Scientist: The target is a bacterial HicB-like antitoxin domain protein, with this sequence: MKPLPQKRGPHLNLPVVFSPEPEGGFTVTVPSLPGCVTFGKNLNEAKQMAQEAIELYLEDLAADGESLPANTDAFLSTVAVTLPRPALMHA

The starting binder is a nanobody: EVQLVESGGGLVQAGESLRLSCAASGSNRRLFLMGWYRQPPGKQREGVAAIFDNGYAKYAESVKGRFAISKANAKNTVYLQMNSLRPEDTAVYYCKVLERPNEYWGQGTQVTVSS

Predicted starting complex, target first:
Amino acid sequence: MKPLPQKRGPHLNLPVVFSPEPEGGFTVTVPSLPGCVTFGKNLNEAKQMAQEAIELYLEDLAADGESLPANTDAFLSTVAVTLPRPALMHA
Amino acid sequence: EVQLVESGGGLVQAGESLRLSCAASGSNRRLFLMGWYRQPPGKQREGVAAIFDNGYAKYAESVKGRFAISKANAKNTVYLQMNSLRPEDTAVYYCKVLERPNEYWGQGTQVTVSS
């Protein structure tokens, strides 16, 4: 059980999604924070920008009196799926 | 409630320029993304340009080097400078903003480029 309450920004891990752009760089979205998006020109910068965007988003939640996310065990993973067959063109 | 006011569309000749603007009135929260999408006749809506809260901009490959997105933070206004216009740029252009948790869309402005 976590001790109550922490005075300085405790560590919080949130899952993020990096979407490579065709022209380089990554758009970053945060599945648990709707509307939190950013961009970085390479992966290292995108991680830094994600941290900054998330911190701003959380400040905005707090300023509006909204609940902050709890520390979570949530994670992103992949699952294998079978694609449907492509439709055949019939001339 | 966010309301988007778009302006600047119209009819122009190929090679000319237009400047679109979109003001996001009624916003009380940070706008993490402002941008422009377009829907060409008979086609799906596609992204054109977006600008993030940190000032980075991204562009569709088809407009890179010809279009420039910018914003005026004090006005919550996004601009799209469209230079060297081509007939294939003809579309309804939509402004979009993200004001958490929602996204908001403008009603669209017609841009028509004749050859």

How does it sit on the target?

Colleague: The structures, and every verdict on whether binding rises, falls or holds, come from computation rather than measurement. Numbering is sequential along each chain, not by an antibody scheme.

The binder's CDR1 lies along a target helix, with Phe32 against Ala53, Leu56 and Tyr57. Binder Arg29, Arg30 and, from CDR3, Arg100 meet an acidic patch of target Asp60, Asp64 and Glu66. In CDR2, Phe52 covers the target's strands, Asn54 hydrogen-bonds to them, and Tyr56 reaches target Phe39 and Glu45. This design is the reference until a mutant outperforms it.

Scientist: Is binding lost with K58N and R100L?

Colleague: Yes, predicted binding declines sharply. Binder Lys58 forms a salt bridge with target Glu21 and a hydrogen bond to Thr27, while Arg100 lies against the helix and pairs with target Asp64 and Glu66. The mutant has no reliable placement, plausibly because both replacements remove positive charge facing acidic residues.

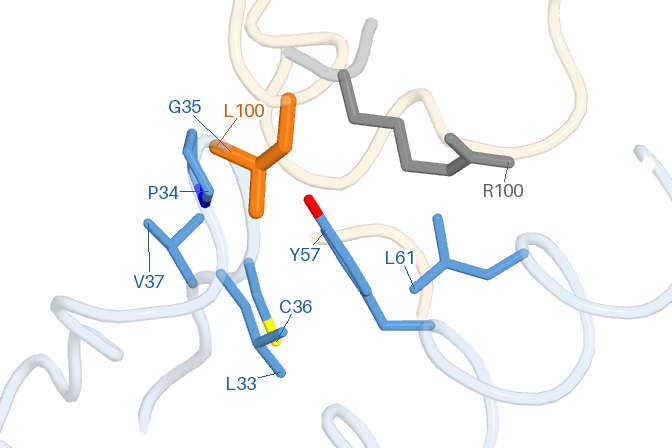
R100L overlaid on the reference pose, with the old side chain gray, the new one orange, and target residues including Tyr57 and Leu61 blue. Here and below, any dashes link polar atoms that lie close in one sampled model; the discussion ignores those that don't recur across predictions.

Scientist: How would F52I, D53S and Y56F change the binder's engagement with the target?

Colleague: They greatly weaken predicted engagement. In CDR2, Phe52 rests on target Thr27, Val37, Thr38 and Phe39, Asp53 grazes target Leu56, and Tyr56 hydrogen-bonds to target Glu45. No dependable complex emerges. Losing a broad ring at 52 or the hydroxyl at 56 could matter, but their effects aren't separated.

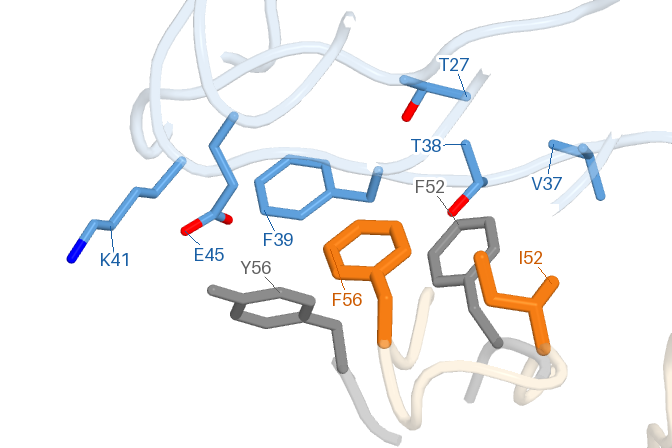
F52I and Y56F beside target Val37, Phe39 and Glu45.

Scientist: How would F32H, D53R and Y59F change the interaction?

Colleague: They would weaken it severely, by prediction, leaving the binding mode uncertain. Histidine is more polar than binder Phe32 and may suit the hydrophobic helix face poorly. Binder Asp53 makes little contact and Tyr59 nothing consistent, though either replacement could contribute.

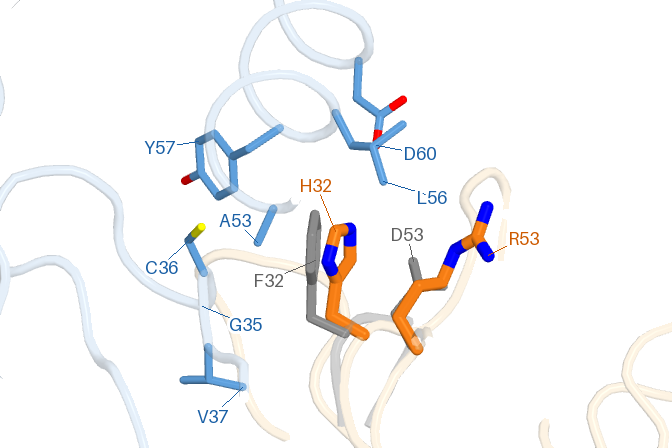
F32H and D53R overlaid on the reference pose, near target Ala53, Leu56 and Tyr57.

Scientist: Which direction does binding move with Y56V alone?

Colleague: Downward, in the prediction. Binder Tyr56 leans on target Phe39 and Glu45 and hydrogen-bonds to the latter. The mutant can't be placed with confidence, but valine is short and has no hydroxyl, so it probably fills neither role.

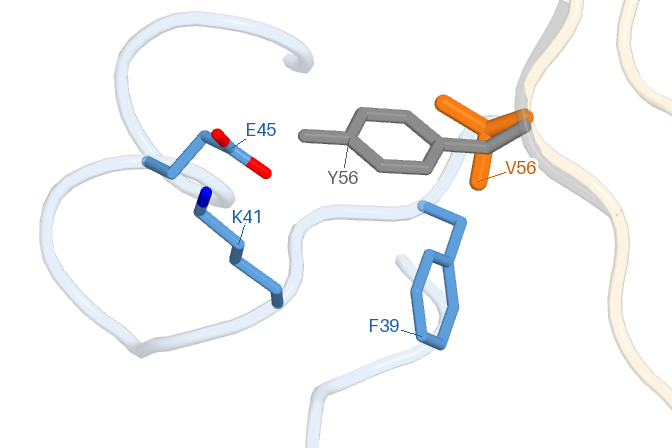
Y56V overlaid on the reference pose, with target Phe39, Lys41 and Glu45.

Scientist: Would the L33I mutant bind better or worse than the reference?

Colleague: Far worse, as modelled. Binder Leu33, in CDR1, sits against target Val37, and with isoleucine no convincing arrangement appears. The two are isomers, both hydrophobic, so shape is the likely issue: isoleucine branches closer to the backbone.

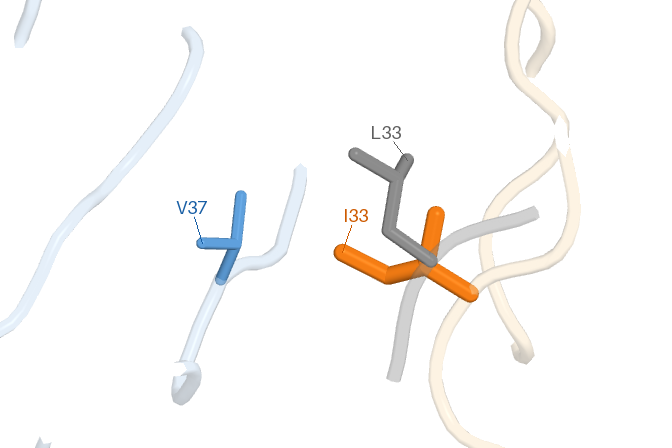
L33I beside target Val37.

Scientist: Is binding lost with R29Y, D53A and Y56I?

Colleague: Yes, computed binding falls steeply, and the mutant's position is unresolved. Tyrosine can't reproduce binder Arg29's salt bridges to target Asp64 and Glu66, nor can isoleucine hydrogen-bond to target Glu45. Those losses seem likelier causes than trimming the peripheral Asp53.

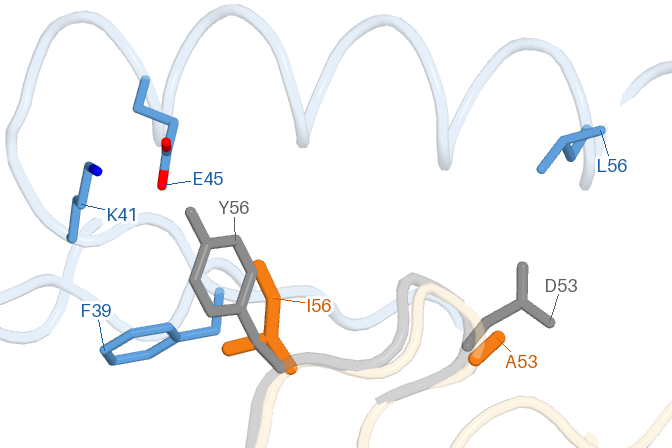
Y56I and D53A overlaid on the reference pose, with target Phe39, Glu45 and Leu56.

Scientist: How would R30L, F52L and Y56H change engagement?

Colleague: They are expected to weaken it greatly. Binder Arg30 lies on target Leu56 and pairs with Asp60, and leucine could supply only the nonpolar part. The other replacements shrink the side chains covering target Phe39. Without a trustworthy structure, the blame can't be divided.

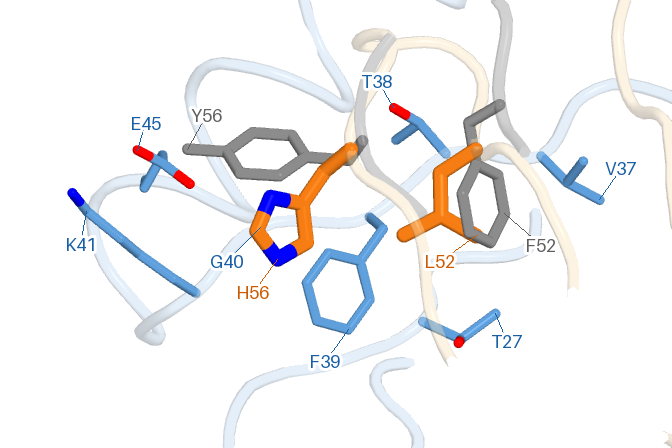
Y56H and F52L overlaid on the reference pose, with target Val37, Phe39 and Glu45.

Scientist: How would N102Y change the interaction?

Colleague: It would strengthen it, according to the prediction. Neither asparagine nor tyrosine at this CDR3 position touches the target consistently, so the contacts don't explain the gain. An effect on the loop's shape is one possibility. Tyr102 joins the reference.

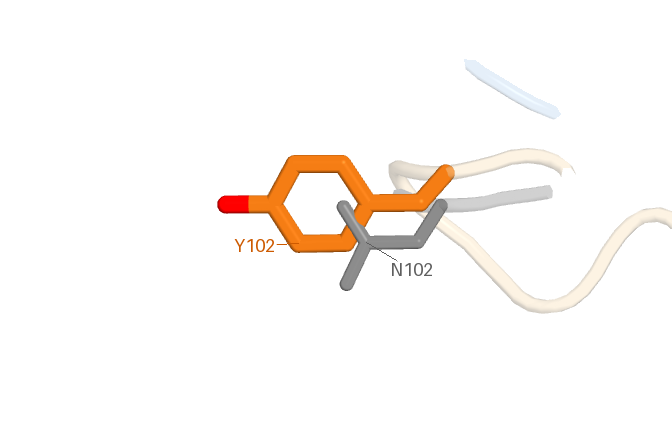
N102Y, with no target residue near enough to draw.

Scientist: Which direction does binding move with E99F?

Colleague: Downward, as computed. Binder position 99, also in CDR3, has no lasting contact before or after. Neighbouring Leu98 gains packing against target Gly35, which doesn't account for a decline. The reference keeps Glu99.

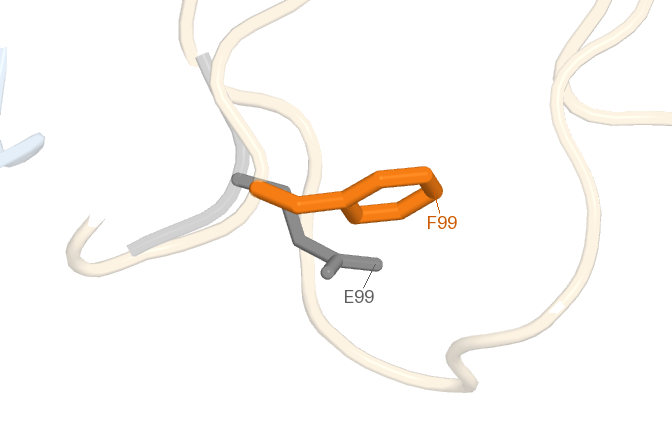
E99F, with no target residue in drawing range.

Scientist: Would a mutant with D53L, L98S and P101G bind better or worse?

Colleague: Better than the reference, by prediction. Binder Leu53 only brushes target Leu56, as aspartate does, and Ser98 gives up leucine's packing on target Val37 for a faint touch on Gly35. Where binder Pro101 rests on target Pro34, Gly101 makes a hydrogen bond to it, backbone to backbone. Glycine's flexibility and backbone NH, both absent in proline, may permit that.

Binder Arg30 also gains a salt bridge to target Glu59 and backbone-mediated hydrogen bonds with Leu56 and Asp60. No single replacement earns the credit, and all three carry forward.

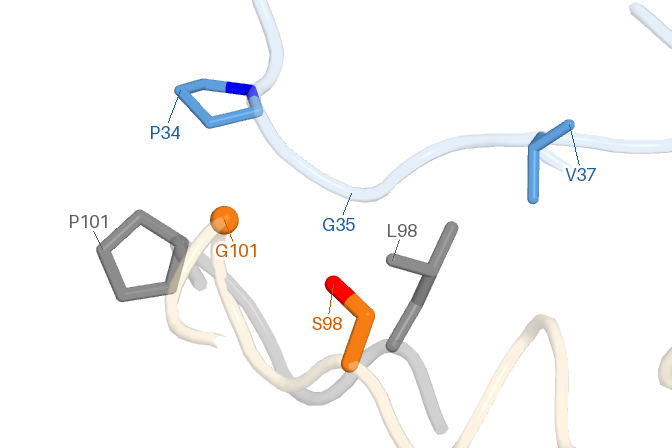
P101G and L98S beside target Pro34, Gly35 and Val37.

Scientist: Is binding lost with L53P and Y56H?

Colleague: Yes, predicted binding drops heavily, with no settled placement. Binder Leu53 hardly meets the target, but proline could distort CDR2 right beside Phe52. Histidine may also cover target Phe39 less well than Tyr56 does.

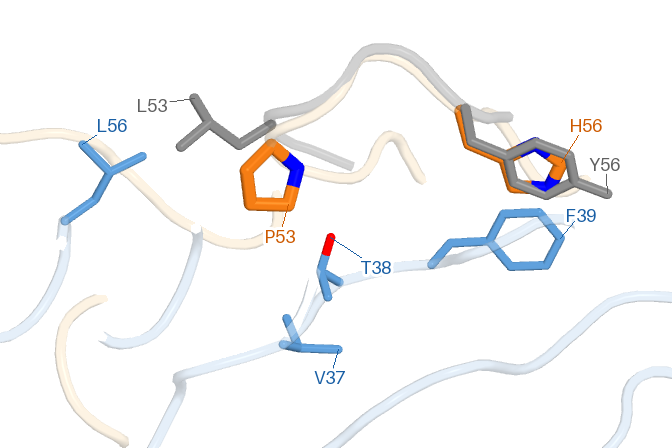
Y56H and L53P near target Phe39 and Leu56.

Scientist: How would N28K together with E99F change engagement?

Colleague: They strengthen modelled engagement. Neither position holds a steady contact before or after. However, binder Arg29, next to Lys28 in CDR1, now packs against target Asp60 and Ala63 and hydrogen-bonds to the Ala63 backbone, while Gly101 loses its bond to target Pro34.

Both replacements make the binder more positive, which may suit this acidic surface. Yet E99F alone is unfavorable in an earlier reference, so charge can't be the whole story, and N28K isn't seen alone. Both enter the reference.

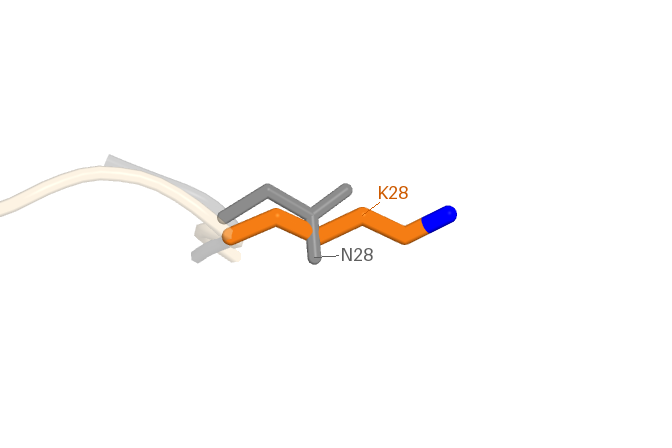
N28K, with no target residue close enough to show.

Scientist: How would G101P, Y102N and E103D change the interaction?

Colleague: They are predicted to weaken it greatly. Binder Gly101 skims target Pro34 and Gly35, whereas none of the new CDR3 residues keeps a contact, and Arg100 loses its hydrogen bond to the target's Asp60 backbone. Two replacements undo changes from improved mutants, suggesting that this stretch helps position Arg100.

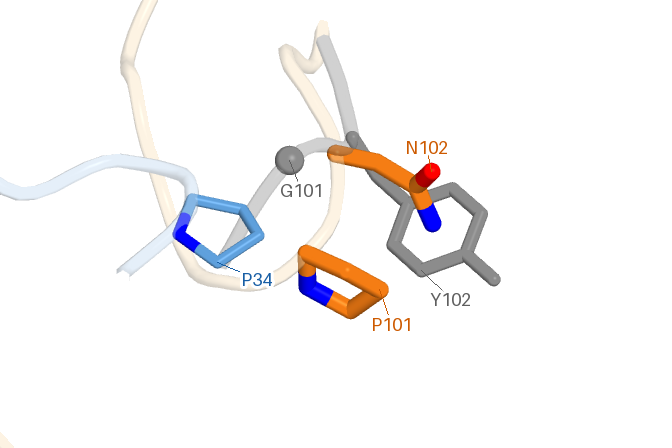
G101P and Y102N with target Pro34.

Scientist: Which direction does binding move with R30I, F32L and Y56R?

Colleague: Steeply downward in the prediction, with no credible docked arrangement. Isoleucine can't keep binder Arg30's salt bridges to target Glu59 and Asp60. The other replacements remove the aromatic rings lying on target Tyr57 and Phe39, so several anchors are probably disturbed at once.

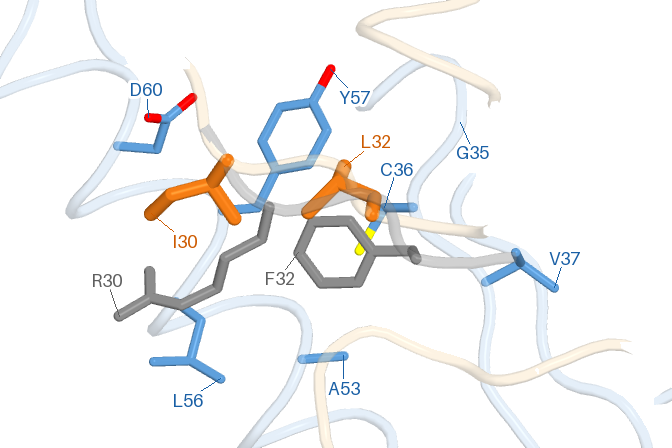
F32L and R30I near target Ala53, Leu56, Tyr57 and Asp60.

Scientist: Would the G101E mutant bind better or worse?

Colleague: Neither; predicted binding is about the same. Glutamate packs against target Pro34, which glycine only skims. Binder Lys58 adds packing on target Glu21, and Arg100 a backbone hydrogen bond with target Gly35. Extra contacts evidently needn't bring a net gain, and the reference keeps Gly101.

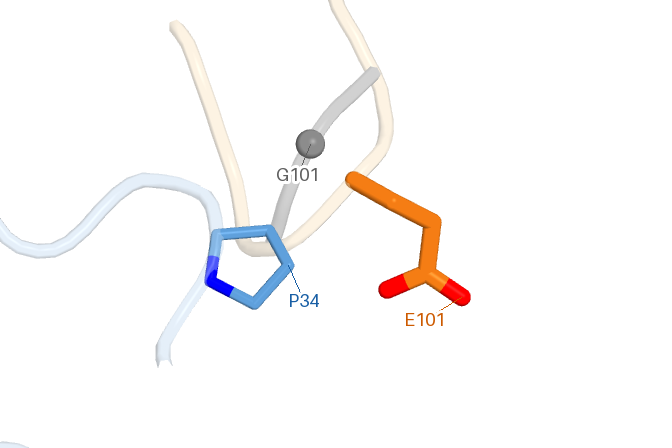
G101E beside target Pro34.

Scientist: Is binding lost with L33E and L53G?

Colleague: Yes, computed binding declines sharply. Binder Glu33 still lies against target Val37, but putting a charge on that hydrophobic side chain is probably costly. Gly53 loses the light touch on target Leu56. Binder Arg29 also lets go of target Ala63, and Arg30 trades its backbone hydrogen bond with target Asp60 for packing.

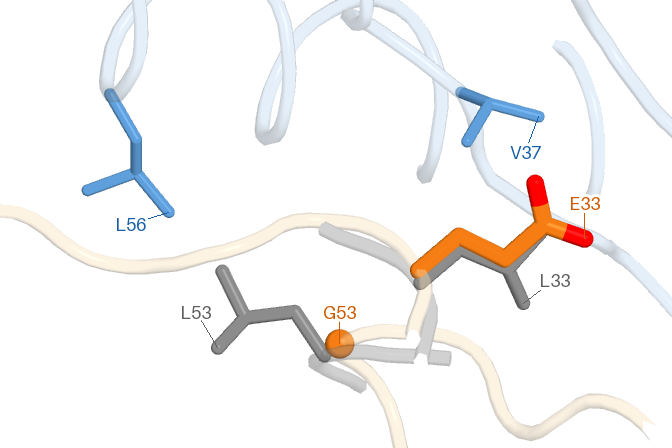
L33E and L53G with target Val37 and Leu56.

Scientist: How would R29L, F32S and F52N change engagement?

Colleague: They weaken predicted engagement drastically, and no well-defined complex remains. Leucine can't maintain binder Arg29's salt bridge with target Asp64. Small polar residues at 32 and 52 would presumably leave the hydrophobic patches on the helix and strands poorly covered.

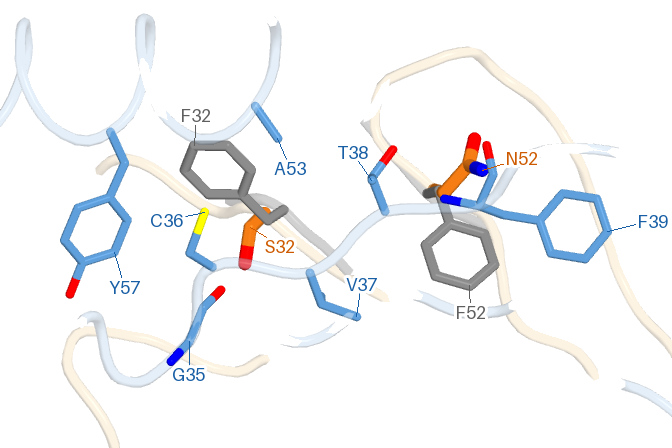
F52N and F32S overlaid on the reference pose, with target Val37, Phe39, Ala53 and Tyr57.

Scientist: Which design comes out best overall?

Colleague: The one carrying N28K, D53L, L98S, E99F, P101G and N102Y. It is predicted to bind far better than the start, with a confidently modelled interface. Its sequence is: EVQLVESGGGLVQAGESLRLSCAASGSKRRLFLMGWYRQPPGKQREGVAAIFLNGYAKYAESVKGRFAISKANAKNTVYLQMNSLRPEDTAVYYCKVSFRGYEYWGQGTQVTVSS

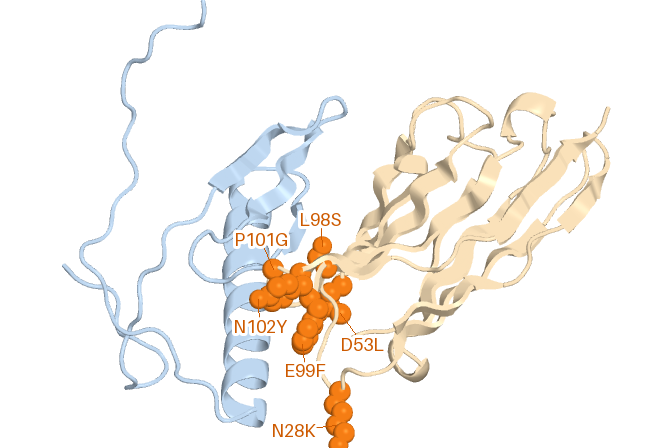
The final complex, with the target pale blue, the binder pale orange, and side chains that differ from the start as orange spheres.

Scientist: So what does this target want from a binder?

Colleague: The predictions favor aromatic and hydrophobic packing bordered by positive charge. On the binder, that means Phe32 on the helix, Phe52 across the strands, leucine at 33 against target Val37, and tyrosine at 56 for target Phe39 and Glu45. Arginines at 29, 30 and 100 serve the acidic helix, Lys58 pairs with target Glu21, and Asn54, never varied, hydrogen-bonds to a strand. Of these, only Leu33 and Tyr56 are supported by single replacements; the rest rely on contacts or combined changes.

The favored changes lie around that core, including tyrosine at 102 and, in combination, glycine for proline at 101, where glutamate does about as well. The predictions argue against removing the interface's positive charges, shrinking its aromatic residues, or putting a beta-branched or acidic side chain at binder position 33.